# Editing a minibinder against a Pseudomonas DUF2511 domain-containing protein

The target is a DUF2511 domain-containing protein from Pseudomonas.

Target sequence: MKRMTLSIVVLAMLASGVCGAERKSLKVSSKDYGDDWPFTVASVDLLCFGPSPKALARTSDGTVYALSGSARSHAKDHGWSDGEDITKPNPTMPSIKMDYSDIVQRAQALCGDA

Starting binder sequence: SYGPIIDFLMEIQKGLPPEEQEKIEPFIDFFDLLDRRERARAAGQPPPRHAANVLTPAEARRAAERALRSLAALLRRIFQ

Predicted starting complex, target first:
């Protein structure tokens, strides 16, 4: 009667923790950017996928959007959506999207010290 | 604009092994940065307030020319 479920509970706990320990993320929001905020959502988590730094944004529903050209080039392989899909139209020329190149640079810095 | 060079690099990258793809990717990202900033400038927008390394149009053209020469050298090595 001592061999019951305790070993099963311990084994479930051993599966934890390693996969996420080295990933860096950075939350950015419209509060930090004011009118310069380029996205249709209020905040995203910036991510970087290496070894060549690919800039990504994750929204609250868990969808990952490719922000950099290199990230878009690999999006099909990783199931990433296009970052243009969450980017506001430019207020002075609505046929183009707002520039988020500064956010790409911030995300790419997260791959530093890998 | 830089769209055509970006499209070209994305296309040839698919035919390369991962090690060579990684050598191409910094060029894809550099030209993507320049293209985004050029489009924003054409729309009358100032660069984003948090932007690093903001270049004048003349500086951007010179940087693009340097990048194209480096890219040409890389491509010669890859496809020889």
């Amino acid at each position: 009667m001592k061999r019951m479920t305790l070993s099963i509970v311990v084994l479930a706990m051993l599966a934890s923790g390693v996969c996420g320990a080295e990933r860096k993320s950075l939350k950015v929001s419209s509060k930090d950017y004011g009118d310069d905020w380029p996205f249709t959502v209020a905040s995203v988590d910036l991510l970087c996928f290496g070894p060549s730094p690919k800039a990504l944004a994750r929204t609250s529903d868990g969808t990952v959007y490719a922000l950099s050209g290199s990230a878009r080039s690999h999006a099909k392989d990783h199931g990433w959506s296009d970052g243009e899909d969450i980017t506001k139209p430019n207020p002075t020329m609505p046929s183009i999207k707002m520039d988020y190149s500064d956010i790409v640079q911030r995300a790419q810095a997260l791959c530093g010290d890998a | 604009s830089y769209g055509p060079i970006i499209d070209f690099l994305m296309e040839i990258q698919k035919g390369l092994p991962p090690e060579e793809q990684e050598k191409i990717e910094p060029f894809i990202d550099f030209f993507d940065l320049l293209d985004r900033r050029e489009r924003a400038r054409a729309a009358g927008q100032p660069p984003p307030r948090h932007a690093a390394n903001v270049l004048t149009p003349a500086e951007a053209r010179r940087a693009a020319e340097r990048a194209l020469r480096s890219l040409a050298a890389l491509l010669r090595r890859i496809f020889q």

All structures and binding effects described here come from computation, not from experiment.

## Step 1: E22R and A43S

This pair is far inferior to the starting design by the score. Binder Glu22, in helix 2, rests against target Pro51, which arginine only grazes. Ser43 adds a hydrogen bond to target Asn90 but gives up the alanine's packing against Met93 and Ile96. Either loss could be responsible, and the starting design remains the baseline.

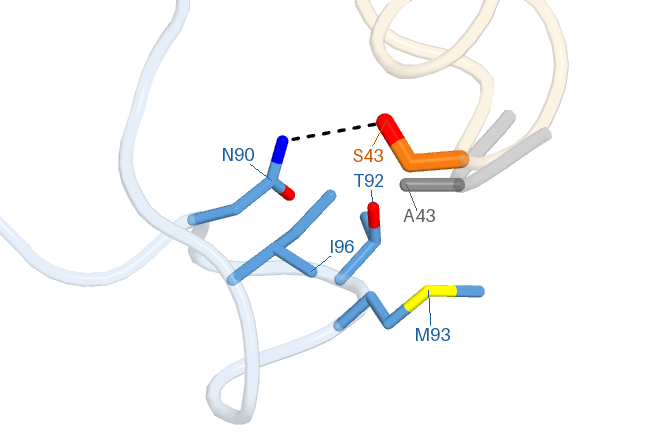
A43S beside target Asn90, Thr92, Met93 and Ile96, with the old side chain gray, the new one orange and target residues blue. These views use one predicted model apiece and draw its polar contacts as dashes; a bond that most other predictions lack is treated as absent in the text.

## Step 2: P26L

The calculation disfavors this edit, and it is dropped. Binder Pro26, in helix 2, just brushes target Ser52, and leucine adds only a faint contact with Pro53. So small a difference does not explain the result.

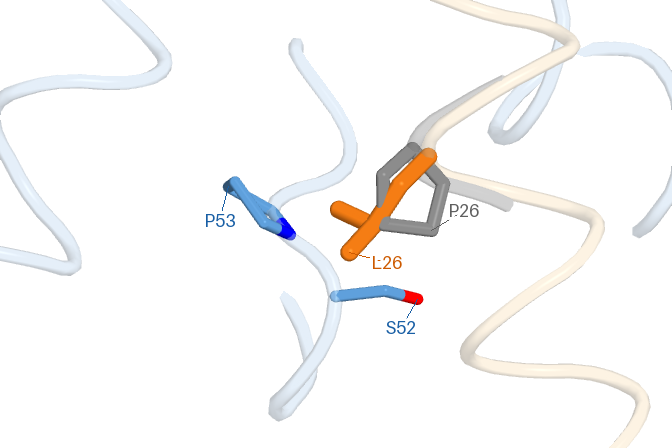
P26L with target Ser52 and Pro53.

## Step 3: E25Q

E25Q is expected to hurt badly and is discarded. Binder Glu25, in helix 2, forms a salt bridge with target Lys54 and hydrogen bonds to Ser52 and His74. Glutamine is similar in size but neutral, and the variant cannot be placed reliably on the target. The negative charge probably matters here.

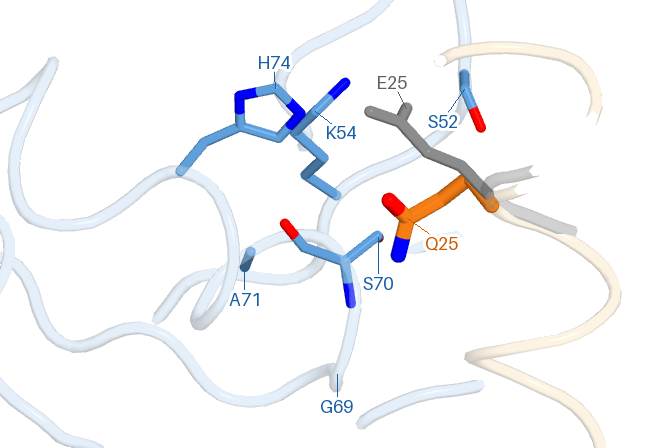
E25Q laid onto the earlier design's pose, near target Ser52, Lys54, Ser70 and His74.

## Step 4: D29E and R39L

The calculation strongly disfavors these helix 2 edits and finds no dependable binding arrangement, so the baseline stands. Binder Asp29 hydrogen bonds to the backbone of target Gly69 and Ser70, and to the Ser70 and Gln108 side chains, whereas binder Arg39 hardly reaches target Ile96. A longer acid may not fit that close network, although the leucine cannot be cleared of blame.

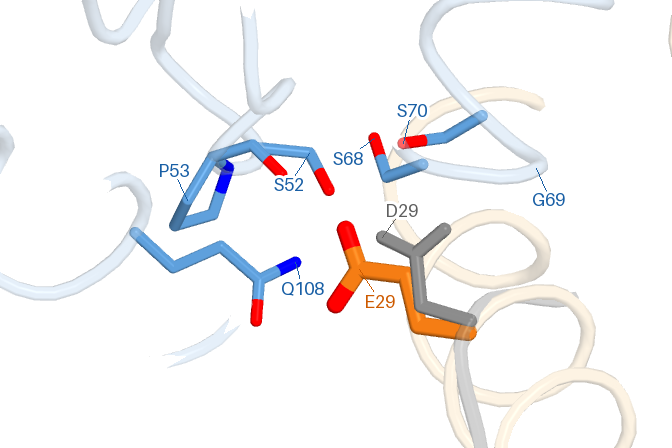
D29E laid onto the earlier design's pose, near target Gly69, Ser70 and Gln108.

## Step 5: E25D and E38A

This variant is superior by the score. Binder Asp25 gives up the hydrogen bond to target Ser52 but keeps the Lys54 salt bridge and the His74 hydrogen bond. Binder position 38, further along helix 2, has no lasting contact before or after. Elsewhere, binder Gln21 meets target His74, while binder Leu33 leaves target Ser101.

Alongside step 3, this suggests that charge matters more than length at position 25, though the gain cannot be assigned to either edit. Both enter the baseline.

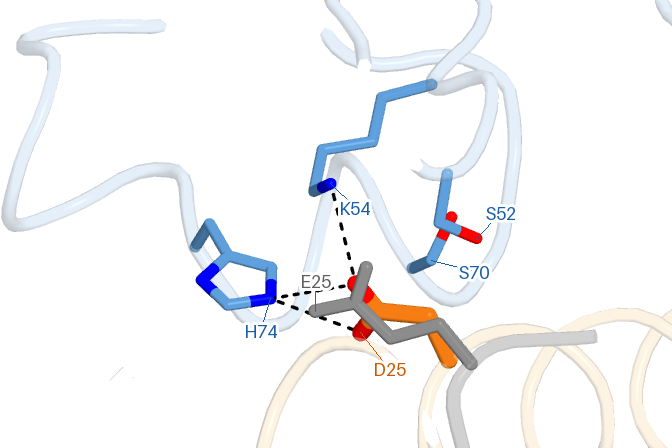
E25D with target Ser52, Lys54, Ser70 and His74.

## Step 6: A72P

A large predicted penalty rules this edit out. Binder position 72 lies in helix 3 and makes no persistent target contact as either residue. Proline lacks the backbone NH needed for helical hydrogen bonding, so it probably disturbs the binder's own fold.

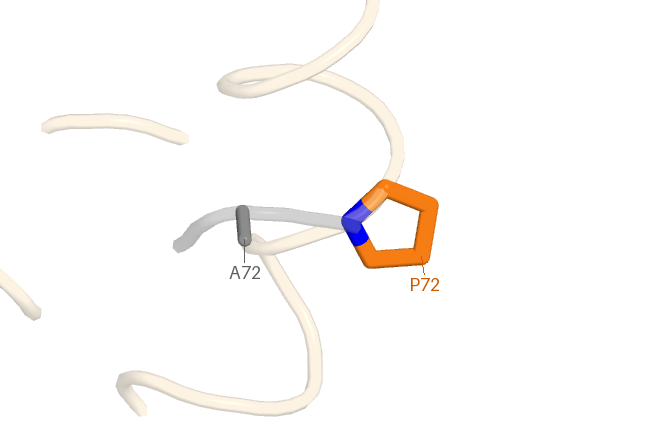
A72P with the old binder laid onto the new pose, and no target residue close enough to draw.

## Step 7: I28F and R36Q

Together these are far inferior by the score, and neither is kept. Binder Phe28, in helix 2, extends the isoleucine's contact with target Gly69 to Ser73. Two turns along, Gln36 hydrogen bonds to the backbone of target Tyr100 and Ser101 but loses the arginine's salt bridge with Glu84, an acid that binder Arg39 now pairs with.

Binder Asp32 also loses its hydrogen bond to target Gly69. The bulky ring may be shifting the helix, but the two effects cannot be separated.

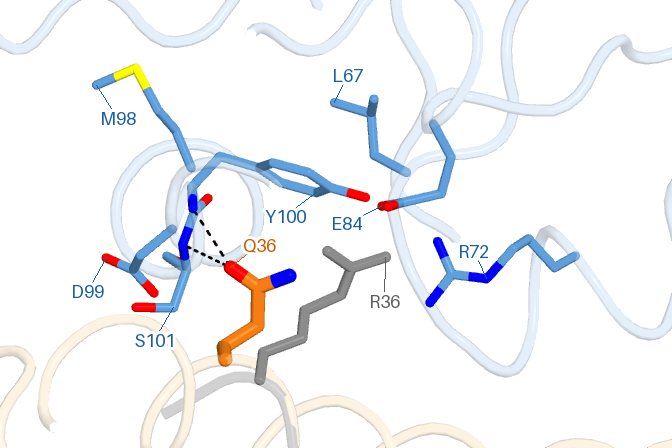
R36Q with target Arg72, Glu84, Tyr100 and Ser101.

## Step 8: Q13R and R36M

The calculation favors this pair, and both edits join the baseline. In binder helix 1, Gln13 hydrogen bonds to target Ser73; arginine bonds to that residue's backbone and also lies against His74. Binder Arg36 pairs with target Glu84 but sits close to the like-charged Arg72. Methionine gives up the salt bridge, removes that likely repulsion and nestles against Tyr100 and Ser101.

Nearby, binder Leu33 gains contact with target Ser101 and Gln105. A nonpolar residue plausibly suits position 36, though either edit may supply the gain.

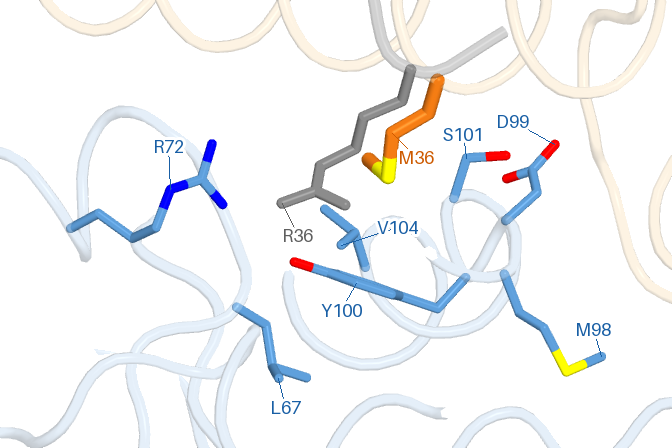
R36M with target Leu67, Arg72, Tyr100, Ser101 and Val104.

## Step 9: M36A and P48A

These two edits are expected to hurt and are set aside. Binder Ala36 is too short to keep the methionine's packing against target Tyr100 and Ser101. In the loop after binder helix 2, Ala48 retains the proline's contact with target Asp102 but not Asp99. Reduced surface contact at either site could account for the decline.

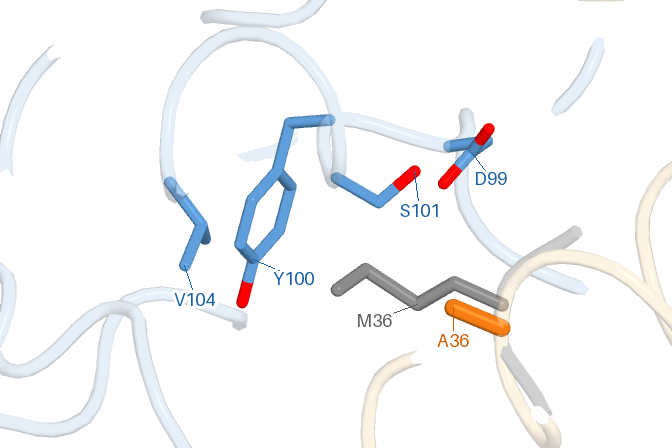
M36A with target Asp99, Tyr100, Ser101 and Val104.

## Step 10: D32E and A40M

By the score, this helix 2 variant is inferior, so the baseline is unchanged. Binder Glu32 preserves the salt bridge with target Arg72 and the hydrogen bond to the Gly69 backbone, but loses the aspartate's snug contact with Gly69. Binder Met40 meets target Asp99, as alanine does. Binder Leu33 separates from target Ser101 and Gln105, suggesting that the longer side chains hold the helix away.

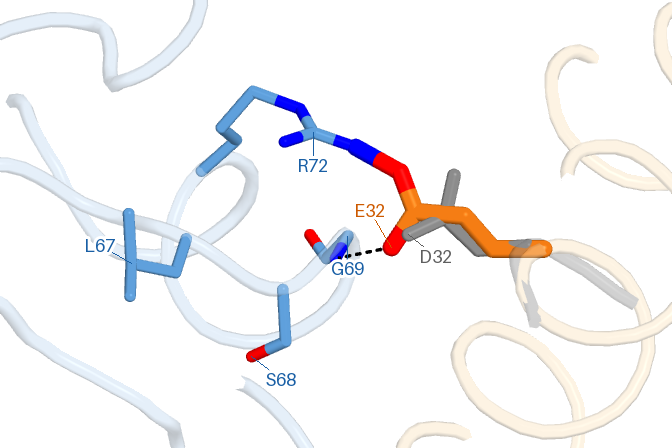
D32E with target Leu67, Ser68, Gly69 and Arg72.

## Step 11: P26L

On the present baseline, the calculation favors the edit it disfavored in step 2, and Leu26 is carried forward. The leucine still only skims target Ser52 and Pro53, but binder Glu22, one turn away, now packs against and hydrogen bonds to Ser52.

Removing proline may let this part of helix 2 settle differently. The baseline has gained four edits since step 2, including the adjacent Asp25, so the effect appears to depend on context.

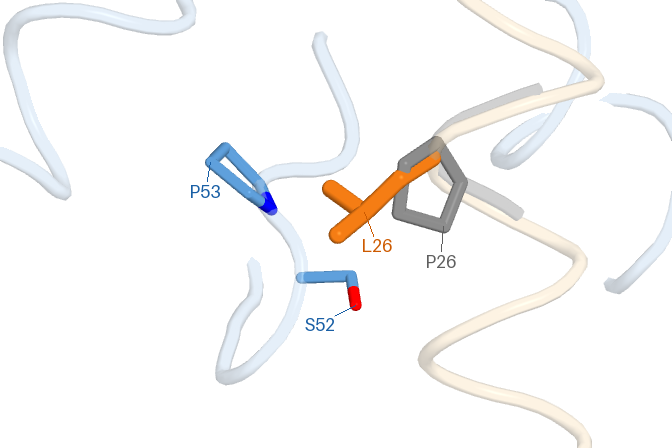
P26L beside target Ser52 and Pro53.

## Step 12: R13D and L26P

The score is essentially unchanged, and the baseline is retained. Binder Asp13 still hydrogen bonds to target Ser73 and His74, so a positive charge seems unnecessary there. With Pro26 restored, binder Glu22 loses hydrogen bonds to target Ser52, consistent with step 11. The two edits may offset each other.

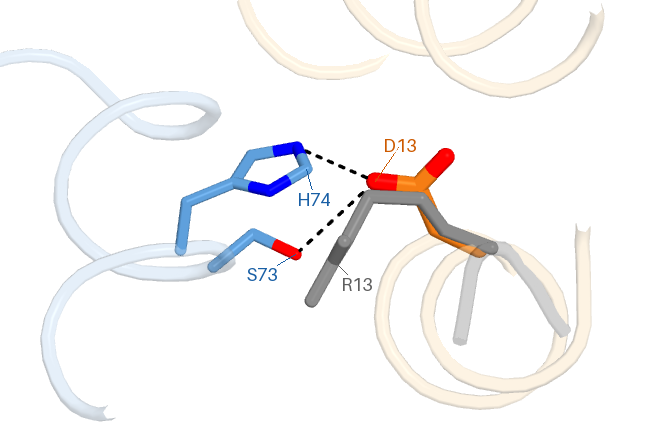
R13D near target Ser73 and His74, with the old binder laid onto the new pose.

## Step 13: R37M and A51R

This combination is heavily disfavored by the calculation and is not adopted. Binder Arg37, in helix 2, hydrogen bonds to target Ser101 and Gln105, whereas methionine holds no stable contact. In the binder loop, replacing the lightly touching Ala51 with arginine adds a salt bridge to target Asp99 and a hydrogen bond to Ser101.

However, binder His50 and Ala52 lose their backbone hydrogen bonds to target Asp102 and Gln105. The new contacts apparently fail to make up for these losses.

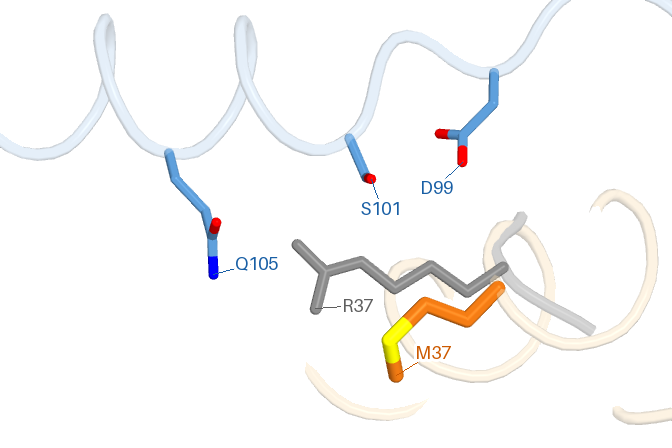
R37M with target Asp99, Ser101 and Gln105.

## Step 14: R37Y

On its own, R37Y is expected to hurt greatly, so arginine stays. Despite its hydroxyl group, binder Tyr37 finds no consistent partner, and the bonds to target Ser101 and Gln105 disappear. As with methionine, the likely shortfall is the long, flexible hydrogen bond donor that arginine provides.

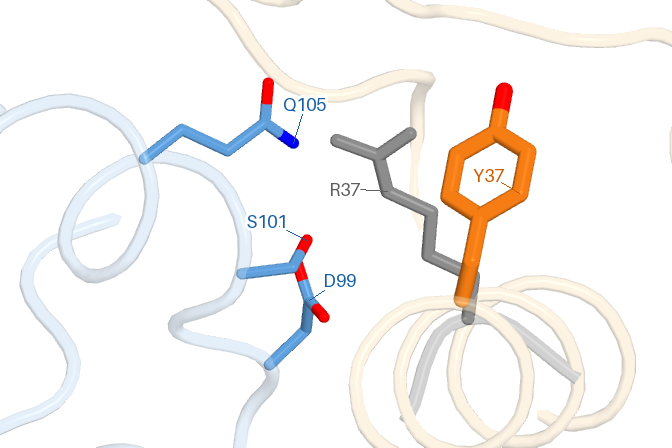
R37Y with target Asp99, Ser101 and Gln105.

## Step 15: M36Q

Glutamine is much inferior to methionine by the score, and the baseline holds. Binder Gln36 packs against the same target residues, Tyr100 and Ser101, and even hydrogen bonds to their backbone. Those bonds may not repay the cost of stripping water from an amide. This single edit supports a preference for nonpolar packing here and suggests that glutamine may have contributed to the decline in step 7.

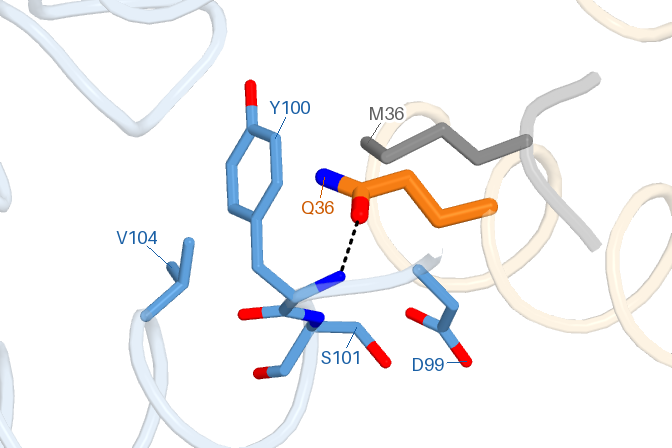
M36Q with target Asp99, Tyr100, Ser101 and Val104.

## Step 16: I28M and A42E

The calculation weighs heavily against this pair, which is left out. Binder Met28 reaches target Ser73 as well as Gly69, and binder Glu42, late in helix 2, makes fuller contact with target Met93 than alanine does. Meanwhile binder Met10, in helix 1, loses target Gly69, and binder Arg49 and His50 lose loop contacts. Like Phe28, Met28 may crowd the Gly69 surface, but neither is tested alone.

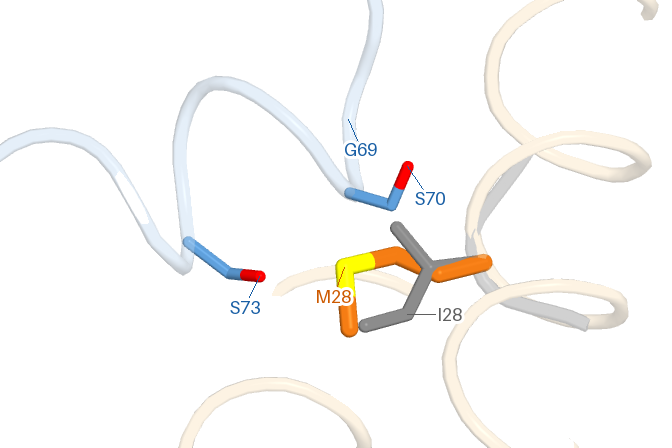
I28M with target Gly69, Ser70 and Ser73.

## Step 17: E22G

E22G is predicted to hurt severely and is rejected. In the baseline, binder Glu22 lies against target Pro51 and Ser52, hydrogen bonds to Ser52 and forms a salt bridge with Lys54. Glycine leaves only a glancing contact with Ser52, and its flexibility may also loosen helix 2.

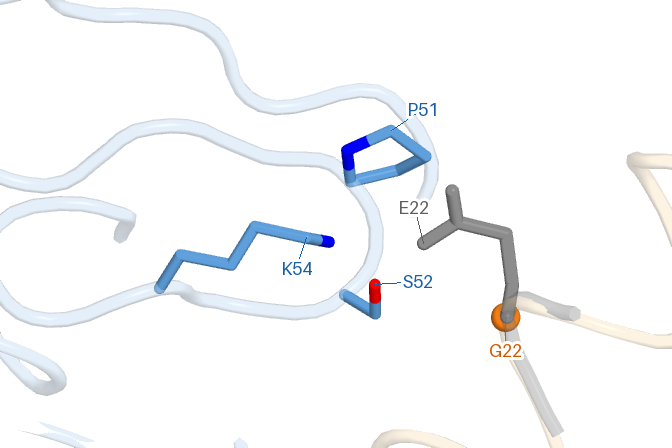
E22G with target Pro51, Ser52 and Lys54.

## The resulting design

The best design is the baseline from step 11, carrying Q13R, E25D, P26L, R36M and E38A. It is far superior to the start by the score, and its interface is predicted with confidence.

Final binder sequence: SYGPIIDFLMEIRKGLPPEEQEKIDLFIDFFDLLDMRARARAAGQPPPRHAANVLTPAEARRAAERALRSLAALLRRIFQ

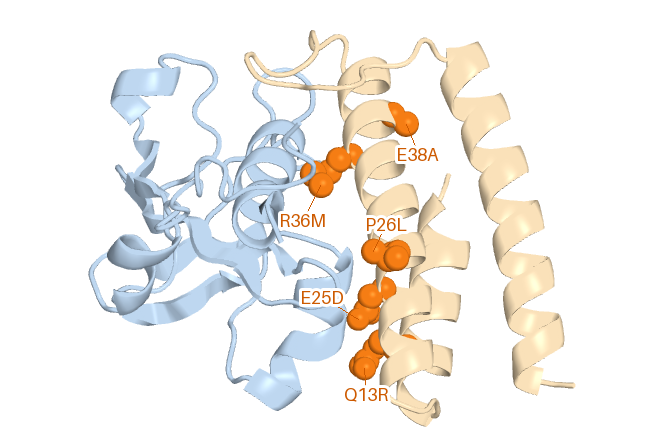
The whole final complex, with the target pale blue, the binder pale orange and side chains that differ from the start as orange spheres.

## What this target wants from a binder

The predictions favor an interface built around binder helix 2. Acids at binder positions 22 and 25 pair with target Lys54, while short aspartates at 29 and 32 engage the target's Gly69 backbone and, respectively, Ser70 and Arg72. Further along, the calculation prefers a long nonpolar side chain at binder position 36, against target Tyr100, and arginine at 37 to reach target Ser101 and Gln105. Leucine at binder position 26 is favored only in the later background.

On the flanks, binder Met10 covers target Gly69 and Ser73, and position 13 appears to accept hydrogen bonding side chains of either charge. The binder loop from Pro48 to Ala52 adds contacts with target Tyr33, Asp36, Asp102 and Gln105.

The predictions argue against removing the acids at binder positions 22 and 25, glutamine at 36, tyrosine at 37 and proline at 72. Paired edits also suggest, less firmly, keeping Ile28 and not lengthening Asp29 or Asp32. Added contacts alone are a poor guide: several disfavored variants gain them while losing the ones that appear to hold the binder in place.